A minibinder for a bacterial fumarylacetoacetate hydrolase family protein

A tryptophan offers its broad ring from a loop of our target, a bacterial protein of the fumarylacetoacetate hydrolase family. The surrounding site mixes leucines and methionines with charged side chains and exposed backbone. Our binder has 64 residues and meets this surface mainly with its second helix, helped by the first.

Target sequence: MYIRFEYKNKIKEGFLKDEKIALLDREMLAGGEPTSETVLVKDVTILAPCQPSKVVCVGLNYKDHAKEMNMEMPTEPLLFLKPSTSVIGDGEKIIAPPQSTRLDYEGELAIVIGQEAKNIDTKDSNKYIFGYSCANDFTARDLQLSDGQWARGKSFDTFCPIGPGIVKTINENDAEIELRVNGSLKQKSNLNQLIFNVDEIVSYISKQMTLLPGDIILTGTPHGVGTVVPGDTMTVSITGIGTLTNTLTQA

Starting binder: MTMKEFKEEFLKFALRKLEEFLKNGGTEEKFADFEDRMSEMYAYFLQRARKNGLIDDDDDDLRR

Every structure and outcome here is computed, not measured, with each effect inferred by comparing predicted interfaces. Each variant is made from the baseline, the best design so far, and judged against it. Mutations are always in the binder, and the residues it touches belong to the target.

1. Q: Arg37, on the binder's second helix, lies against the target's His65 and Met69 and hydrogen-bonds to His65 and the backbone of Thr221 and Pro222. Is R37F a favourable change for predicted binding? A: Yes, favourable, and it enters the baseline. The hydrogen bonds go, but the ring settles among Leu60, His65, Ala66, Met69 and Met71. Elsewhere, the binder's Gln47 gains a hydrogen bond to Glu76, while its Glu35, Met38 and Glu40 lose contact with Leu145, Met71 and Gly59, respectively. This largely nonpolar pocket probably suits an aromatic ring better than a charge.

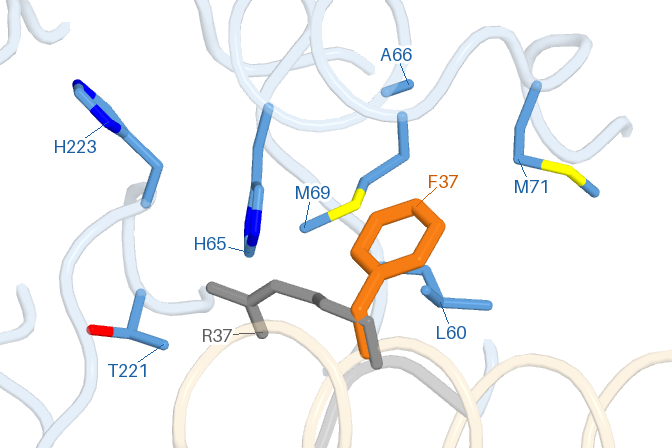
R37F, with the old side chain gray, the new one orange and the target's residues blue, including Leu60, His65, Ala66, Met69 and Met71. Each close-up shows one of several predicted models, with close polar atoms joined by dashes; the text counts only contacts that most of the models share.

2. Q: Glu35, on the same helix, forms a salt bridge with the target's Arg102. True or false: with E35A, the binder is no longer predicted to bind as well as the baseline. A: True, it is expected to bind less well. Alanine makes no lasting contact with the target, which suggests that the charge pair is worth having. Glu35 stays.

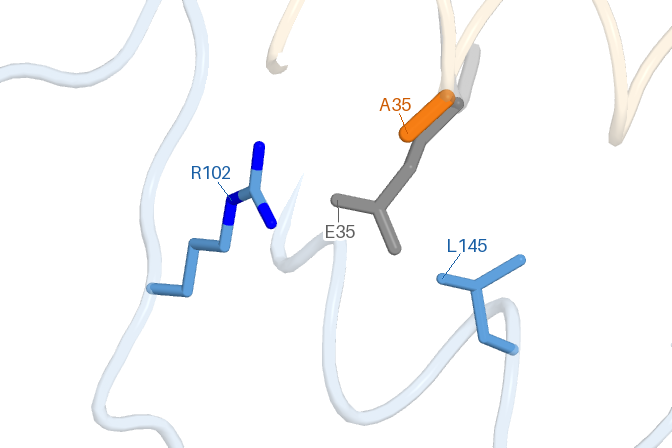
E35A beside the target's Arg102 and Leu145.

3. Q: Lys17 reaches from the first helix to touch the target's Met71 and hydrogen-bond to the backbone of Met69 and Asn70. True or false: K17H changes predicted binding very little. A: False; modelled binding deteriorates, and we keep lysine. Histidine still touches Met71 but loses the hydrogen bonds, probably because its short, stiff side chain cannot deliver a donor to those backbone carbonyls.

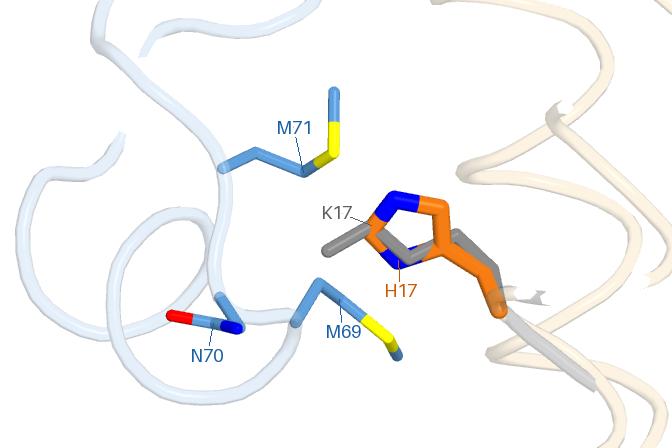
K17H with the target's Met69, Asn70 and Met71.

4. Q: Ala43, on the second helix, rests against the target's Leu78 and Trp150. Is the effect of A43L on predicted affinity positive, negative, or null? A: Negative, so alanine stays. Leucine finds no new partners, and the binder's Gln47 loses its hydrogen bond to Glu76. The space may already be full, so that extra bulk nudges the helix out of place.

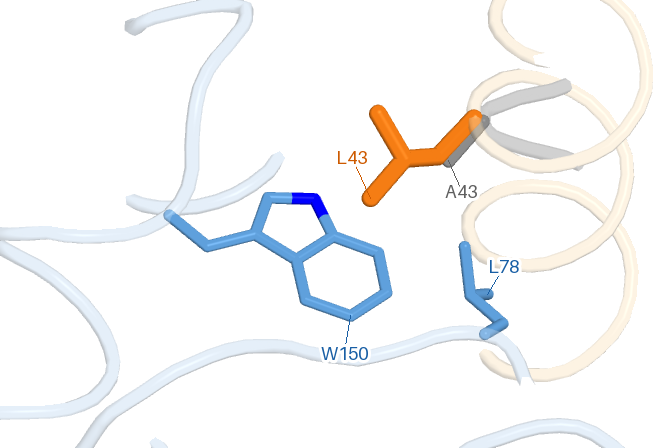
A43L against the target's Leu78 and Trp150.

5. Q: Consider D33R, F34D, F37L and K51V, all on the second helix. Asp33 sits near the like charge of the target's Glu68, hugs the loop from His223 to Val225, and hydrogen-bonds to His65 and the backbone of Gly224 and Val225. Phe34 touches Met69, Phe37 fills its pocket, and Lys51 pairs with Glu76. Does the prediction favour this variant? A: No, it is strongly unfavourable and is dropped. The binder cannot be placed reliably, so there are no new contacts to read. Polar and nonpolar attachments change together, and we cannot blame any one mutation.

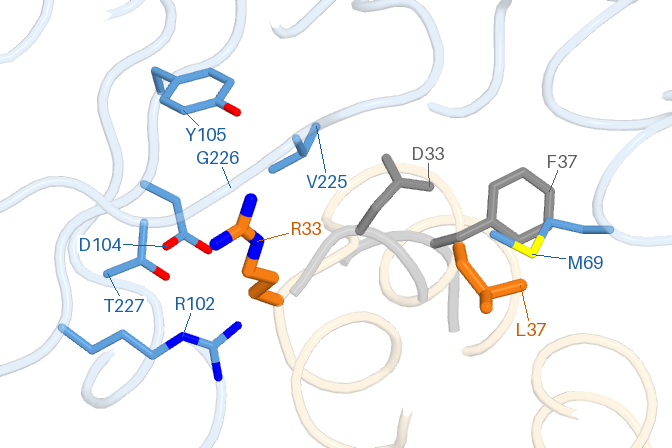
D33R and F37L, laid onto the baseline's pose, near the target's Met69, Arg102, Asp104 and Val225.

6. Q: Phe21, on the first helix, has no consistent contact with the target. True or false: F21W leaves predicted binding weaker than the baseline's. A: False; it is now expected to bind better, and Trp21 is carried forward. The larger ring reaches the target's Met69, plausibly covering more nonpolar surface. The binder's Glu20 also gains a hydrogen bond to Asn70 and its Glu35 regains Leu145, while its Ala32 loses Gly226, so small shifts may share the credit.

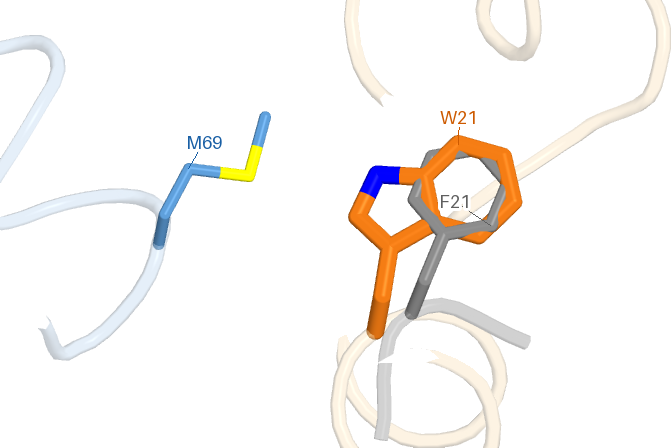
F21W beside the target's Met69.

7. Q: Take K17L, E29R, F34S and Q47R together. Lys17 now engages the target's Met71 and the backbone of Asn70, Glu29 has no regular partner, Phe34 touches Met69, and Gln47 only grazes Glu76, Pro77 and Leu78. True or false: predicted binding hardly changes. A: False; it deteriorates sharply, no trustworthy binding position emerges, and the baseline stands. Losing the lysine's donor and the phenylalanine's ring could loosen the hold on the methionine region, though neither is isolated here.

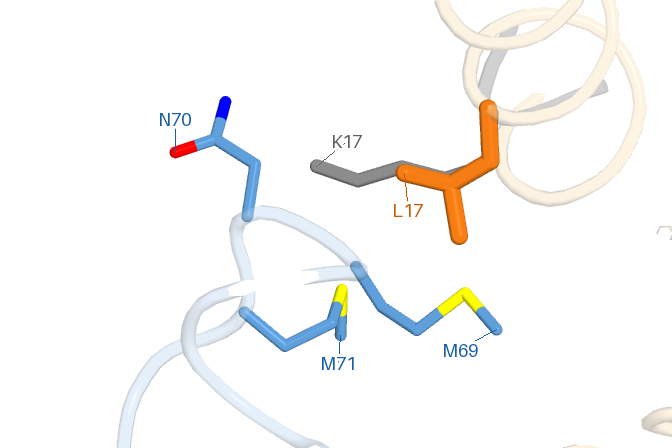
K17L, laid onto the baseline's pose, with the target's Met69, Asn70 and Met71.

8. Q: Lys17 has those same partners, and Gln47 the same faint contacts. Ser39 brushes the target's Gln144, Leu145 and Trp150, while Glu40 touches Leu60 and Trp150 and hydrogen-bonds to the Leu60 backbone, close to the like charge of Glu106. Is the predicted effect of K17I, S39P, E40D and Q47N positive, negative, or null? A: Strongly negative, with the binder's placement left uncertain, and none is kept. Proline tends to disrupt a helix, and aspartate may be too short to reach Leu60, but these remain guesses.

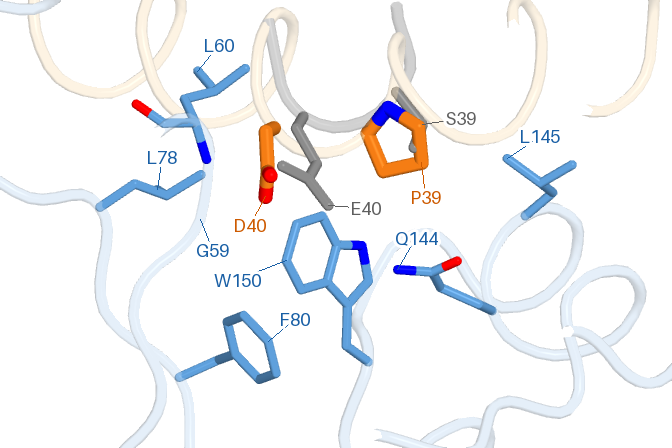
E40D and S39P, laid onto the baseline's pose, near the target's Leu60, Gln144, Leu145 and Trp150.

9. Q: Tyr44, on the second helix, lies against the target's Leu60 and Pro74 and hydrogen-bonds to both the side chain and backbone of Thr75. Is Y44R favourable for predicted binding? A: No, it is very unfavourable, and tyrosine stays. This one mutation leaves the model without a dependable arrangement of the complex. A flexible, charged chain probably cannot replace a flat ring that covers nonpolar surface and holds a hydroxyl in position.

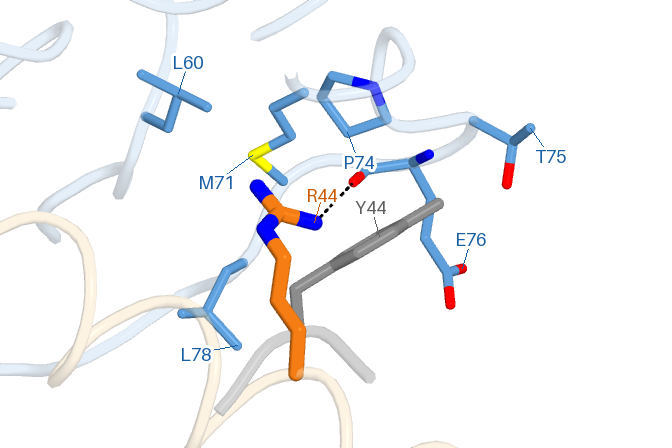
Y44R among the target's Leu60, Met71, Pro74 and Thr75.

10. Q: Start again from Tyr44, with its hold on the target's Leu60, Pro74 and Thr75. True or false: Y44D is predicted to bind less well than the baseline. A: True, far less well, and it is discarded. Aspartate touches only Leu60, and the binder's Trp21 loses Met69. With both charges faring badly, the likely common cause is loss of the ring and its hydroxyl.

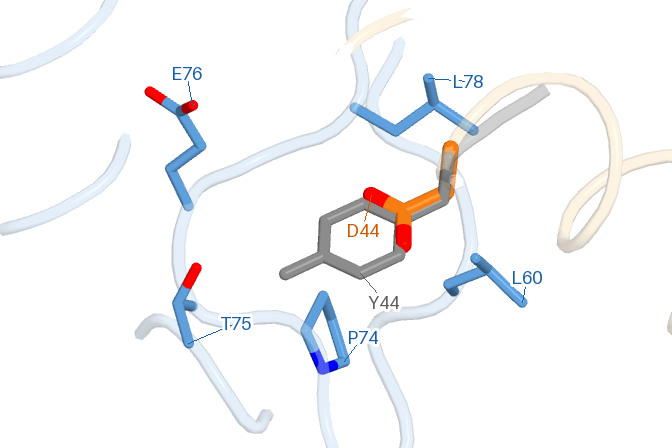
Y44D with the target's Leu60, Pro74 and Thr75.

11. Q: Now combine E20M, E29Q, Y44F and Q47R. Glu20 touches and hydrogen-bonds to the target's Asn70, Glu29 has no fixed partner, Tyr44 holds Leu60, Pro74 and Thr75, and Gln47 skims Glu76 to Leu78. True or false: this changes predicted binding very little. A: False; it falls steeply, the model cannot settle where the binder sits, and the baseline is retained. Phenylalanine lacks the hydroxyl that can bond to Thr75, but the accompanying mutations prevent us from assigning the loss to it.

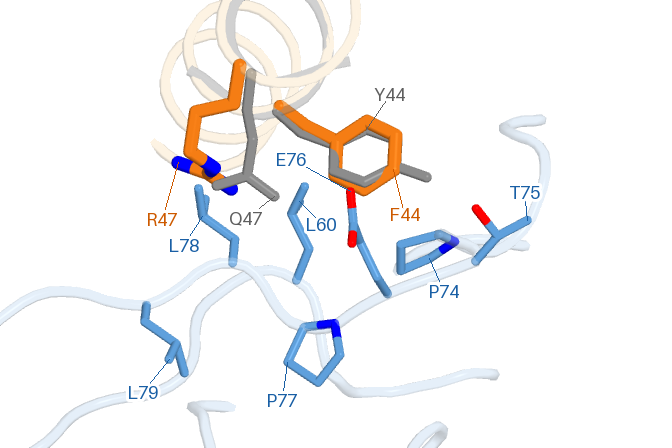
Y44F and Q47R, laid onto the baseline's pose, near the target's Leu60 and Pro74 to Leu79.

12. Q: Arg48, on the second helix, forms a salt bridge with the target's Glu76. Is the effect of R48K on predicted affinity positive, negative, or null? A: About null, so the baseline keeps arginine. Lysine makes no persistent target contact, suggesting that this bridge contributes little, as often happens when charges are exposed to water.

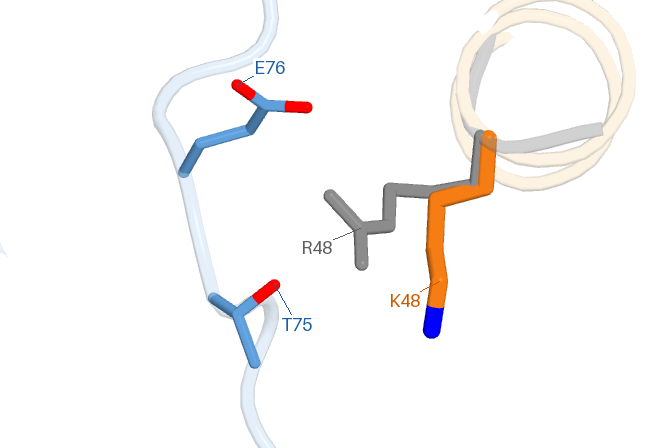
R48K near the target's Thr75 and Glu76.

13. Q: Asp33 grips the target's His65 and the loop from His223 to Val225, Phe37 occupies the pocket by Met69 and Met71, Ser39 lightly meets Gln144, Leu145 and Trp150, and Tyr44 holds Leu60, Pro74 and Thr75. Are D33F, F37T, S39W and Y44H together favourable in the prediction? A: No, heavily unfavourable, and all are dropped. No credible docking emerges. Several extensive attachments are altered at once, which probably explains the size of the loss without telling us which matters most.

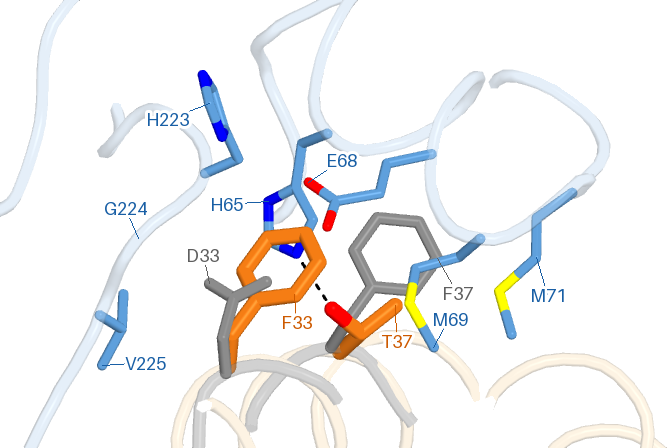
D33F and F37T near the target's His65, Met69, Met71 and His223 to Val225.

14. Q: Consider E20Q, D36S, S39L and R48Q. Glu20 hydrogen-bonds to the target's Asn70. Asp36 touches Val225 and forms a salt bridge with Arg141, but lies near negatively charged Glu106. Ser39 scarcely reaches Gln144, Leu145 and Trp150, and Arg48 pairs with Glu76. True or false: this variant is predicted to bind less well than the baseline. A: False; it is expected to bind better and becomes the baseline. Leu39 makes full contact with Gln144, Leu145 and Trp150. Ser36 still touches Arg141, giving up the bridge and Val225 but also the charge near Glu106. Gln48 hydrogen-bonds to Glu76, and Gln20 only grazes Asn70. Better nonpolar coverage and less repulsion are plausible reasons, but the credit belongs to the set.

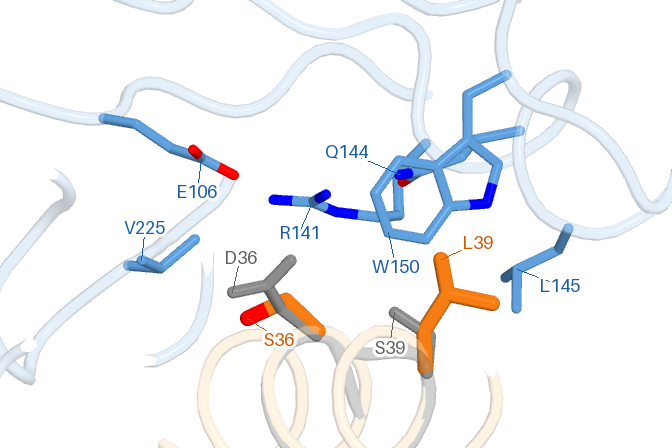
D36S and S39L with the target's Glu106, Arg141, Gln144, Leu145 and Trp150.

15. Q: Glu35 now touches the target's Leu145 as well as pairing with Arg102. True or false: E35D changes predicted binding very little. A: True, and the baseline keeps glutamate. Aspartate loses Leu145 but preserves the salt bridge, while the backbone of the binder's Ala32 gains a hydrogen bond to Arg102. Set beside the alanine result, this suggests that charge matters more than length here.

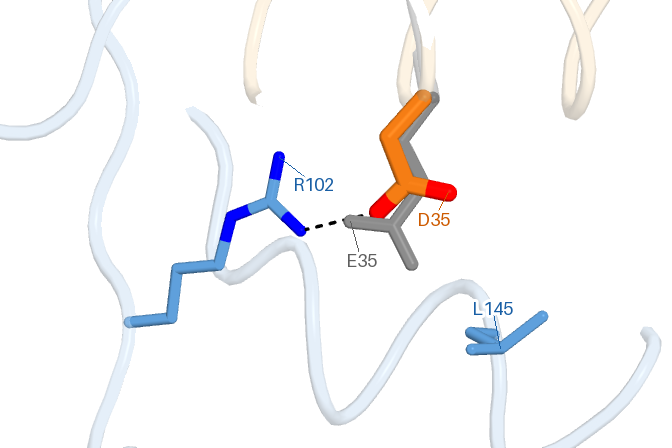
E35D with the target's Arg102 and Leu145.

16. Q: Lys30 has no stable target contact, Asp33 holds the target's His65 and His223 to Val225, Glu35 meets Arg102 and Leu145, and Leu39 covers Gln144, Leu145 and Trp150. Is the predicted effect of K30R, D33S, E35D and L39V positive, negative, or null? A: Negative, and the variant is set aside. Arg30 gains a salt bridge with Glu68, Asp35 keeps only Arg102, and Val39 retains leucine's partners. Ser33 keeps Gly224 and the backbone-to-backbone bond with Val225, but loses His65, His223 and its other Val225 contacts. Since E35D alone is neutral, that thinner network is a reasonable suspect, although valine's smaller size and poorer fit in helices could also matter.

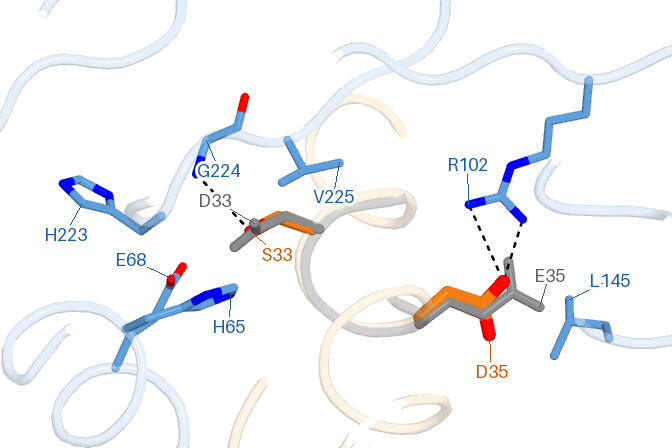
D33S and E35D near the target's His65, Arg102, Leu145 and His223 to Val225.

17. Q: Gln47, on the second helix, makes only glancing contact with the target's Glu76, Pro77 and Leu78. Is Q47M favourable for predicted binding? A: It is neutral, neither favourable nor harmful, so glutamine stays. Methionine lies against Glu76 and Leu78, and the contacts do not explain why this brings no gain.

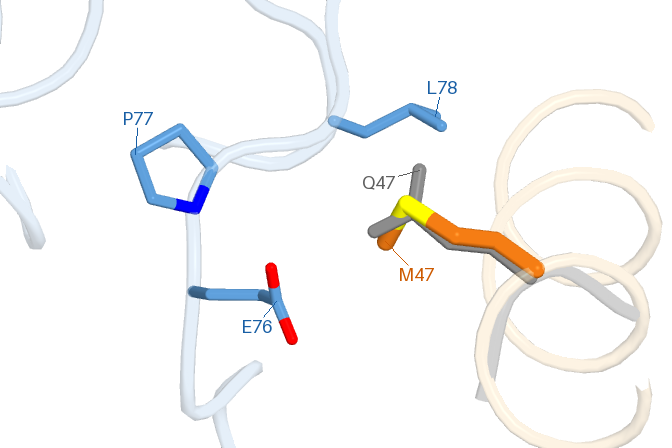
Q47M beside the target's Glu76, Pro77 and Leu78.

The best design comes from variant 14 and carries E20Q, F21W, D36S, R37F, S39L and R48Q. It is predicted to bind far better than the starting binder, and its interface is modelled with confidence.

Final binder: MTMKEFKEEFLKFALRKLEQWLKNGGTEEKFADFESFMLEMYAYFLQQARKNGLIDDDDDDLRR

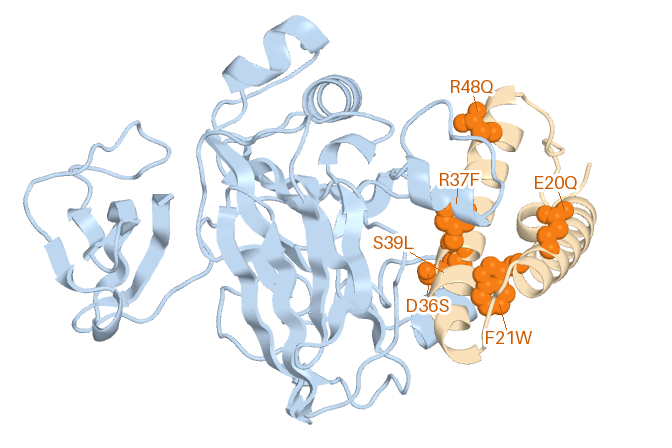
The whole final complex, with the target pale blue, the binder pale orange and the side chains that differ from the start as orange spheres.

What does this target want from a binder? The predictions favour an aromatic ring at binder position 37, in the pocket of Leu60, His65, Ala66, Met69 and Met71, and tyrosine at 44, lying on Leu60 and Pro74 and bonded to Thr75. They favour a long donor at 17 for the Asn70 backbone, an acid of either length at 35 for Arg102, and a small residue at 43 against Leu78 and Trp150. Tryptophan at 21 helps when introduced, though its contact with Met69 is not a regular feature of the final model.

Leucine at 39 beside the target's Trp150 and serine at 36 are supported only as part of a group. The binder's Asp33 and Glu40, which bond to the target's backbone, look worth preserving, though neither is tested alone. Positions 47 and 48 tolerate some change. The predictions argue against a charge at 44, extra bulk at 43, histidine at 17, removing the acid at 35, and replacing several of these attachments at once.